Scientist: The target is a bacterial Imm27 family immunity protein, or possibly one domain of it: MCTLENMDIDSTESEIVGEWIEQSAGKVVANHSCERIDWLVKYALKEISVNGDSWEILYQNPKDGAYWEMSYPSSHMHGGGPPKLSKLSSALAKEKYGASSNT

The starting binder is a nanobody of 119 residues: QVQLVESGGGLVQAGGSLRLSCAASGYTSPFYFMGWYRQAPGKERELVAGILSIGGATYYADSVKGRFTISRDNAKNTVYLQMNSLKPEDTAVYYCAARESIVSPDLYWGQGTQVTVSS

Co-folded model of the target and the binder:
Amino acid sequence: MCTLENMDIDSTESEIVGEWIEQSAGKVVANHSCERIDWLVKYALKEISVNGDSWEILYQNPKDGAYWEMSYPSSHMHGGGPPKLSKLSSALAKEKYGASSNT
Amino acid sequence: QVQLVESGGGLVQAGGSLRLSCAASGYTSPFYFMGWYRQAPGKERELVAGILSIGGATYYADSVKGRFTISRDNAKNTVYLQMNSLKPEDTAVYYCAARESIVSPDLYWGQGTQVTVSS
């Protein structure tokens, strides 16, 4: 069981990679990183922009202004696969999403 | 109890169009993921198109890009697949699937609807 203290982004992190792991024969469960990503995108990060064609969503952390991109690197998998949340530089966020601030 | 009910399958000539619908019941909020899979005889079930509740993000298999469009109506808990320019190789049983949250990998499945594309 995860606590709220364990959910938020650590200052040293540059990515949070969700995985689905086999718990028993035929049963797959989400790892802790999936739960962190879910909590972060719902409660901690601000949605800025969506690239719908590739299942990529840009977020911004209001605490430090850092940009984070949610993506689905295994999107061909069962149910779209687990998510990944990756830190983007301000330059790349601007180039890819046109980001400077949400209007 | 979550239930997914597909409709709209049938027989159509190549080049034609079909619109599949999948209505979900037994759940009060939008599913995180809804999508369409297909399975032809002797082949593995494959994801054809999917749509997320977050940002309305969509996915398409390369074989259907530009021809198929997925959309959803969250108020009706319903997902649609518009299939245009159909080819015989699109012949398959099409299954609606839904996933409750980003955390759970478990999918709910519909019963399937047959799509047959004749030349």

Numbering runs sequentially along each chain rather than following an antibody scheme. What is the site like?

Colleague: It includes a helical stretch of the target from C34 to V41, strand residues such as W20, V28 to A30, E47 and I57, and loops around D53 to W55 and Y72 to P83. The starting nanobody has no reliable placement on the target. All the structures and binding effects we discuss are computed predictions, not measurements.

Scientist: Each variant is compared with the parent sequence, meaning the best design so far, and replacements are always in the binder. What do S29G in CDR1, I54P in CDR2 and S104R in CDR3 do together?

Colleague: The prediction is about level. The variant adds flexibility, a rigid ring and a positive charge in different loops, but it still finds no definite position, and the parent sequence stays.

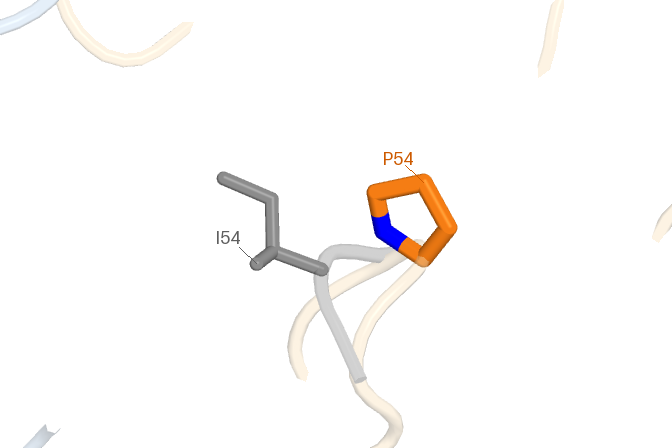
I54P, with the old binder laid onto the new pose and no target residue near enough to draw; close-ups show old side chains in gray, new ones in orange and target residues in blue. In every panel, a dashed line is a polar contact in that particular model; some don't hold up in repeat predictions, and the text doesn't count them.

Scientist: And P105M with L107T, both in CDR3?

Colleague: That pair comes out behind in the prediction and is dropped. It swaps a ring for a flexible chain and a leucine for a smaller, polar residue, but neither design has trustworthy contacts to explain the decline.

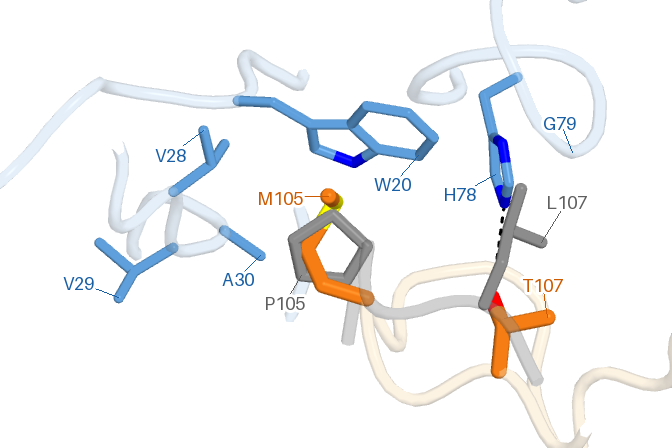
P105M and L107T, with target W20, V28, V29, A30, H78 and G79.

Scientist: What about I54L alone?

Colleague: It makes no real difference to the prediction. Moving the branch of this hydrophobic side chain leaves the binder's placement unresolved, so the parent sequence stands.

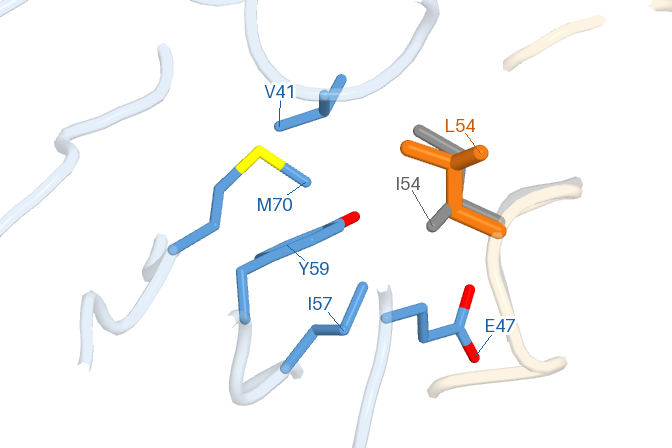
I54L, with target V41, E47, I57, Y59 and M70.

Scientist: How do G55A and Y59E fare in CDR2?

Colleague: They tie with the parent sequence in the prediction and are not kept. One adds a methyl group and the other trades an aromatic ring for an acid. Without a credible complex, the tie says little about either position.

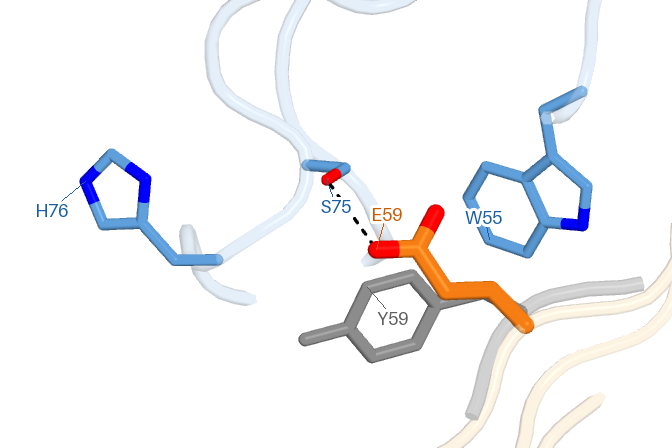
Y59E, with target W55, S75 and H76.

Scientist: Suppose we combine F33Y in CDR1, L52F in CDR2 and R99E in CDR3.

Colleague: That gives a poorer predicted binder, which is set aside. It adds a hydroxyl, enlarges a hydrophobic residue and reverses a charge. The placement remains uncertain, and no single replacement can be blamed.

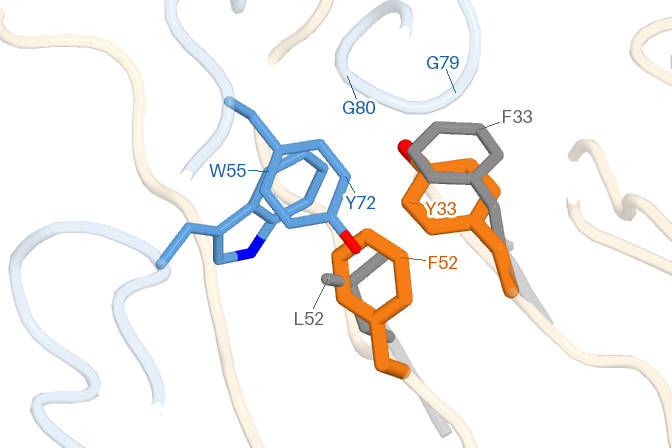
F33Y and L52F, with target W55, Y72, G79 and G80.

Scientist: What happens when I54L is paired with P105V?

Colleague: The variant comes out ahead in the prediction and becomes the parent sequence. A definite complex now appears. Binder L54 rests against target V41 and M70, while binder V105 nestles among target W20, V28, V29 and A30. Both patches are largely hydrophobic and should suit these side chains. Since I54L alone changed little, the valine probably matters, though it may need the leucine too.

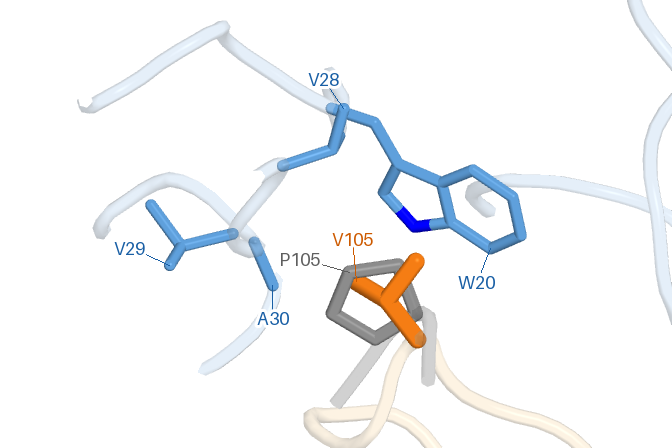
P105V, with target W20, V28, V29 and A30.

Scientist: From there, what do I51L and T58V in CDR2 do alongside S104R?

Colleague: They make a far better predicted binder, and all three carry forward. Binder T58 had a backbone hydrogen bond to target W55. V58 instead lies against target D53 and forms a backbone-to-backbone hydrogen bond with target S54. Binder position 51 only grazes target W55 before and after, and position 104 has no lasting contact either way.

Elsewhere, binder G50 gains a backbone hydrogen bond to target W55, binder A57 meets target V50, and binder R99 meets target G79. CDR2 may be seating itself more snugly, but the credit belongs to the set.

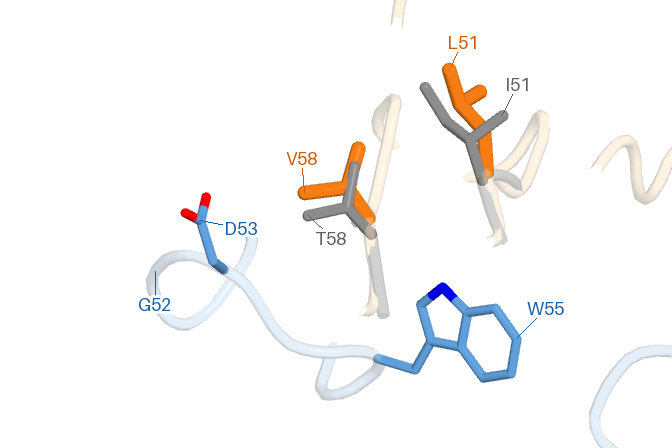
T58V and I51L, with target G52, D53 and W55.

Scientist: What about F33Q together with G55K?

Colleague: That variant falls far behind in the prediction and is discarded. In the parent sequence, binder F33 lies against target W55 and G79, and the backbone of binder G55 hydrogen-bonds to target E47. The variant has no dependable placement. Glutamine gives up an aromatic surface, and lysine may crowd the loop despite the nearby acid. Either could be responsible.

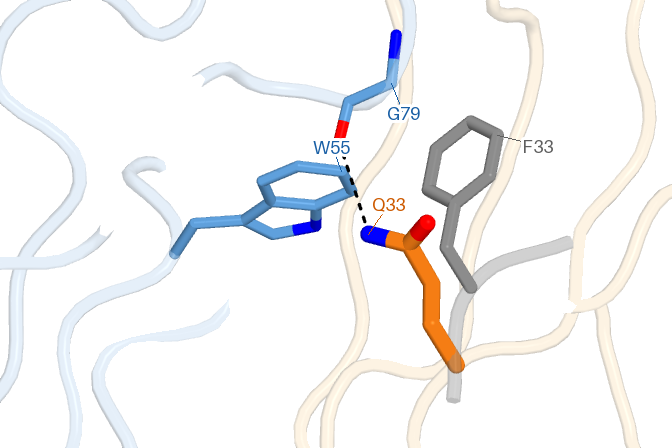
F33Q, with target W55 and G79.

Scientist: And G55A by itself?

Colleague: It is a much poorer predicted binder, so glycine stays. The hydrogen bond to target E47 disappears, and alanine only brushes target E47 and V50. Binder A57 also loses target V50, and binder V58 loses both target D53 and its bond to target S54. I infer that the seated loop needs glycine's small size or backbone freedom. The earlier tie involving G55A had no established interface to disrupt.

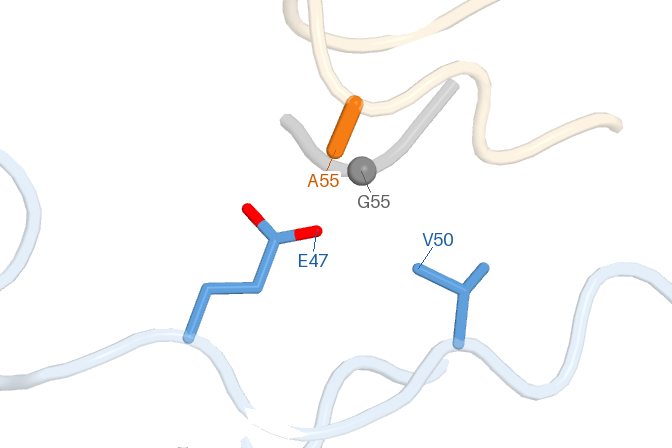
G55A, with target E47 and V50.

Scientist: How does Y32I fare in CDR1?

Colleague: It comes out well behind in the prediction and is not kept. Binder Y32 both leans on target Y72 and hydrogen-bonds to it, whereas isoleucine, with no ring or hydroxyl, holds no contact. CDR2 suffers too, as binder G50, G55 and A57 lose their links to target W55, E47 and V50, respectively. The tyrosine seems to steady the wider interface.

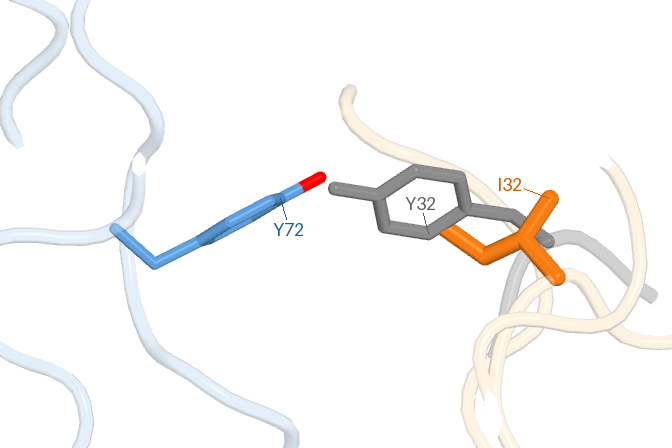
Y32I, with target Y72.

Scientist: What if V58T is combined with V103P and V105P in CDR3?

Colleague: The result is a far poorer predicted binder, and the valines remain. In the parent sequence, binder V58 meets target D53 and S54, V103 lies along the target helix at E35 and D38, and V105 occupies the patch around target W20. The variant cannot be placed reliably. Prolines restrict the backbone and could distort CDR3, but the three effects cannot be separated.

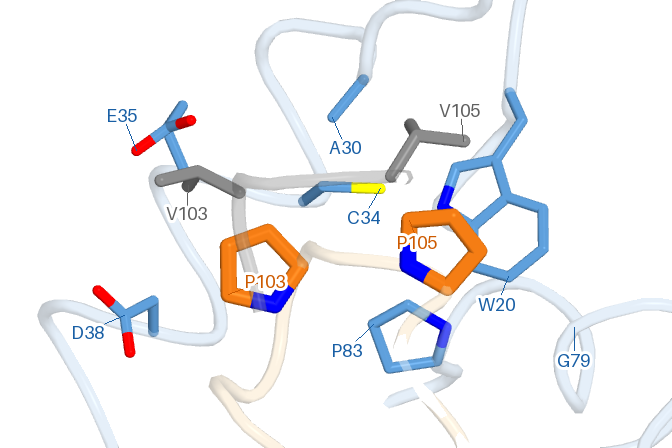
V105P and V103P, with target W20, A30, C34, E35, D38, G79 and P83.

Scientist: What does Y59L do in CDR2?

Colleague: It comes out ahead in the prediction and joins the parent sequence. At binder position 59, tyrosine and leucine both sit against target W55, so the contacts don't explain the gain. A smaller, purely hydrophobic side chain may simply fit that tryptophan more comfortably.

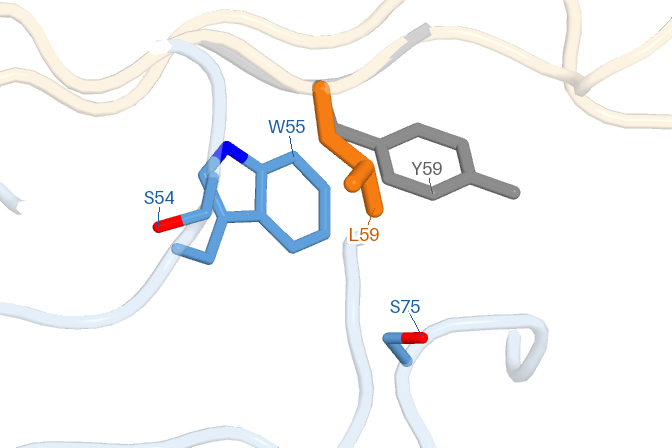
Y59L, with target S54, W55 and S75.

Scientist: And L54I on this background?

Colleague: Isoleucine gives a poorer predicted binder, so leucine is retained. Binder L54 now touches target V41 and I57, while isoleucine keeps I57 but exchanges V41 for M70. The two are equal in size, which suggests that branching matters here once the binder is seated, although the choice made little difference in the starting design.

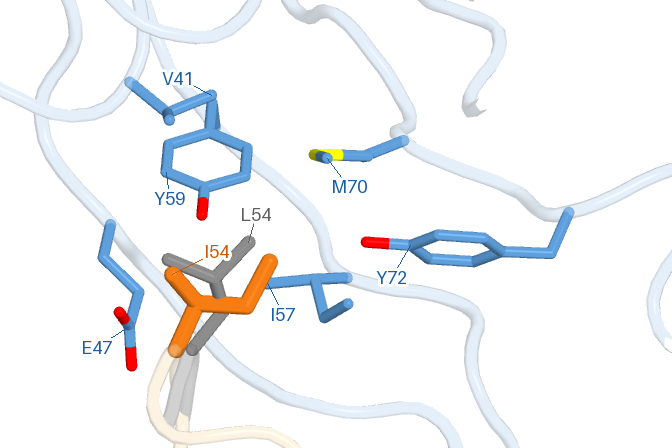
L54I, with target V41, E47, I57, Y59, M70 and Y72.

Scientist: What about L107T on its own?

Colleague: The prediction is essentially unchanged, and the parent sequence stays. Binder L107 rests on target H78, whereas the shorter threonine only skims target H78 and G79. Binder R99 also loses its hydrogen bond to the backbone of target G81. Those interactions appear dispensable in this setting.

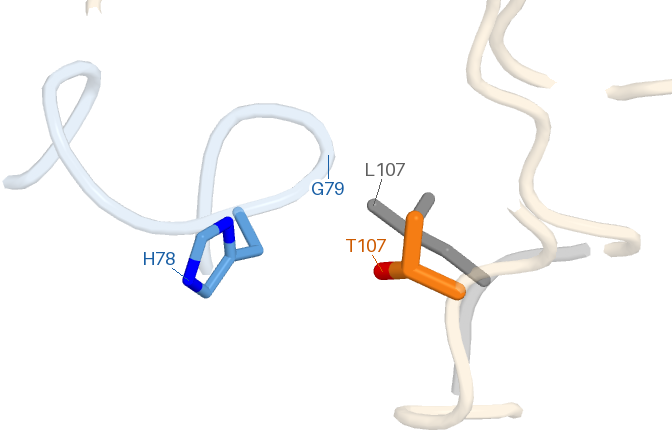
L107T, with target H78 and G79.

Scientist: How does S29G do alone?

Colleague: It draws level in the prediction and is not adopted. Neither serine nor glycine at this CDR1 position keeps in touch with the target, so removing the side chain probably costs little.

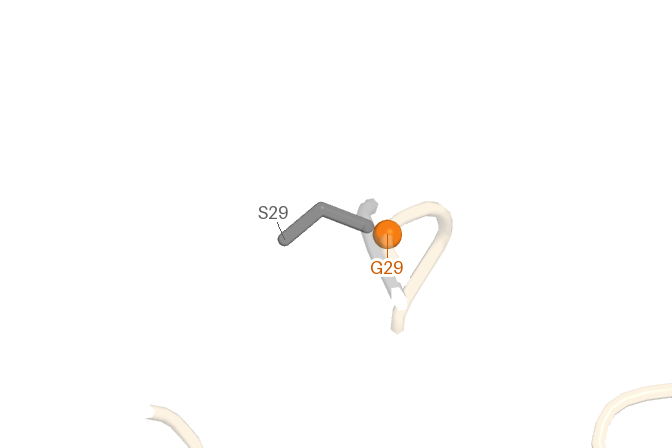
S29G, with no target residue near enough to draw.

Scientist: And G56N in CDR2?

Colleague: Predicted binding is about the same, so the parent sequence holds. Neither residue makes a persistent contact with the target. Unlike its neighbour G55, this binder glycine seems to have room for a side chain.

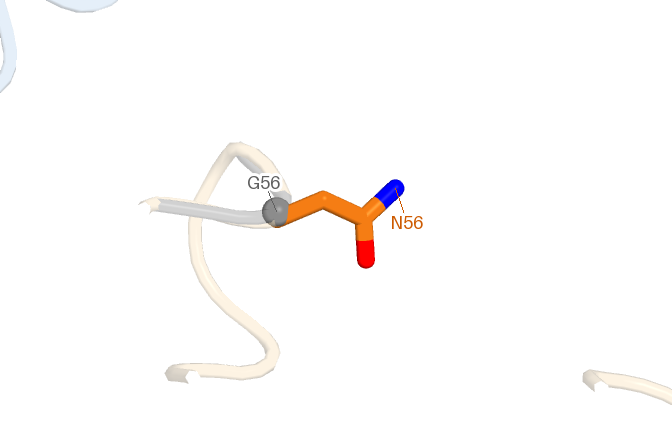
G56N, with no target residue near enough to draw.

Scientist: What comes of G55S with I102T in CDR3?

Colleague: The pair lands far behind in the prediction and is dropped. In the parent sequence, binder G55 bonds to target E47, and binder I102 fits against target C34, D38 and P83. The variant has no clear placement. Threonine offers less hydrophobic surface, but G55A suggests that serine alone could do the damage, so the role of I102 stays uncertain.

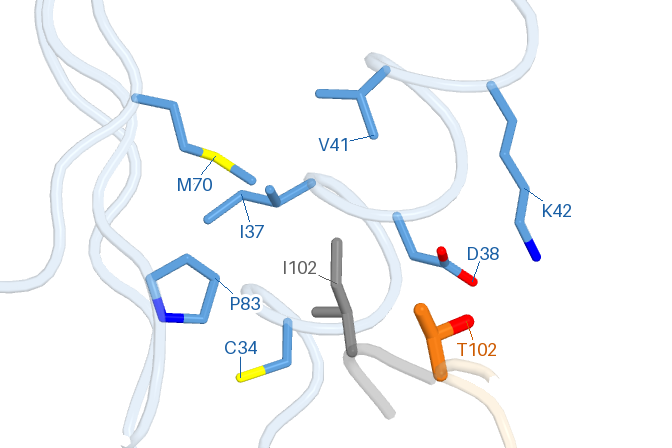
I102T, with the variant laid onto the earlier design's pose, and target C34, I37, D38, V41, K42, M70 and P83.

Scientist: What does V105A do?

Colleague: It makes a much poorer predicted binder, and valine stays. Binder V105 spans target W20, V28, V29 and A30, and trimming it by two carbons leaves no convincing complex. Alanine is probably too small to fill that patch. Size alone may not be enough, since the variants with proline or methionine here also lacked a reliable placement, though both replacements came with other changes.

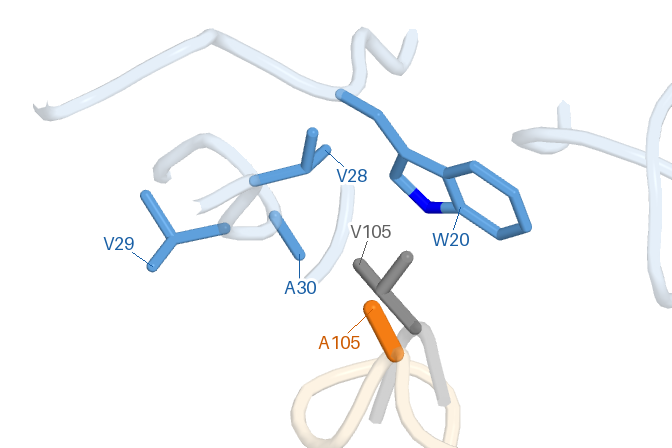
V105A, with target W20, V28, V29 and A30.

Scientist: Which design is best overall?

Colleague: The one carrying I51L, I54L, T58V, Y59L, S104R and P105V. It is a far better predicted binder than the start, and its interface is modelled with confidence.

Its sequence is: QVQLVESGGGLVQAGGSLRLSCAASGYTSPFYFMGWYRQAPGKERELVAGLLSLGGAVLYADSVKGRFTISRDNAKNTVYLQMNSLKPEDTAVYYCAARESIVRVDLYWGQGTQVTVSS

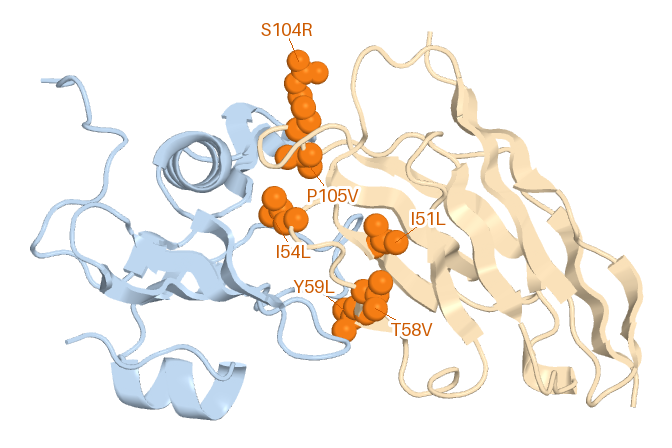
The whole final complex, with the target in pale blue, the binder in pale orange and side chains that differ from the start as orange spheres.

Scientist: So what does this target want from a binder?

Colleague: The predictions favor valine at binder position 105 for the target's hydrophobic patch at W20 and V28 to A30, and tyrosine at 32 to touch and hydrogen-bond to target Y72. In CDR2 they favor glycine at 55 beside target E47, leucine at 54 against target V41 and I57, and leucine at 59 against target W55.

Other modelled contacts were never tested singly. Binder F33, L52 and A57 gather around target W55, and binder V58 follows target D53 and S54. Binder I102 and V103 give the target helix hydrophobic partners, while binder R99 and framework Y37 hydrogen-bond to the backbone of target G79.

Binder positions 29, 56 and 107 tolerate the replacements tried on the seated binder. The predictions argue against adding a side chain at 55, shrinking the valine at 105, giving up the tyrosine at 32 or putting isoleucine at 54.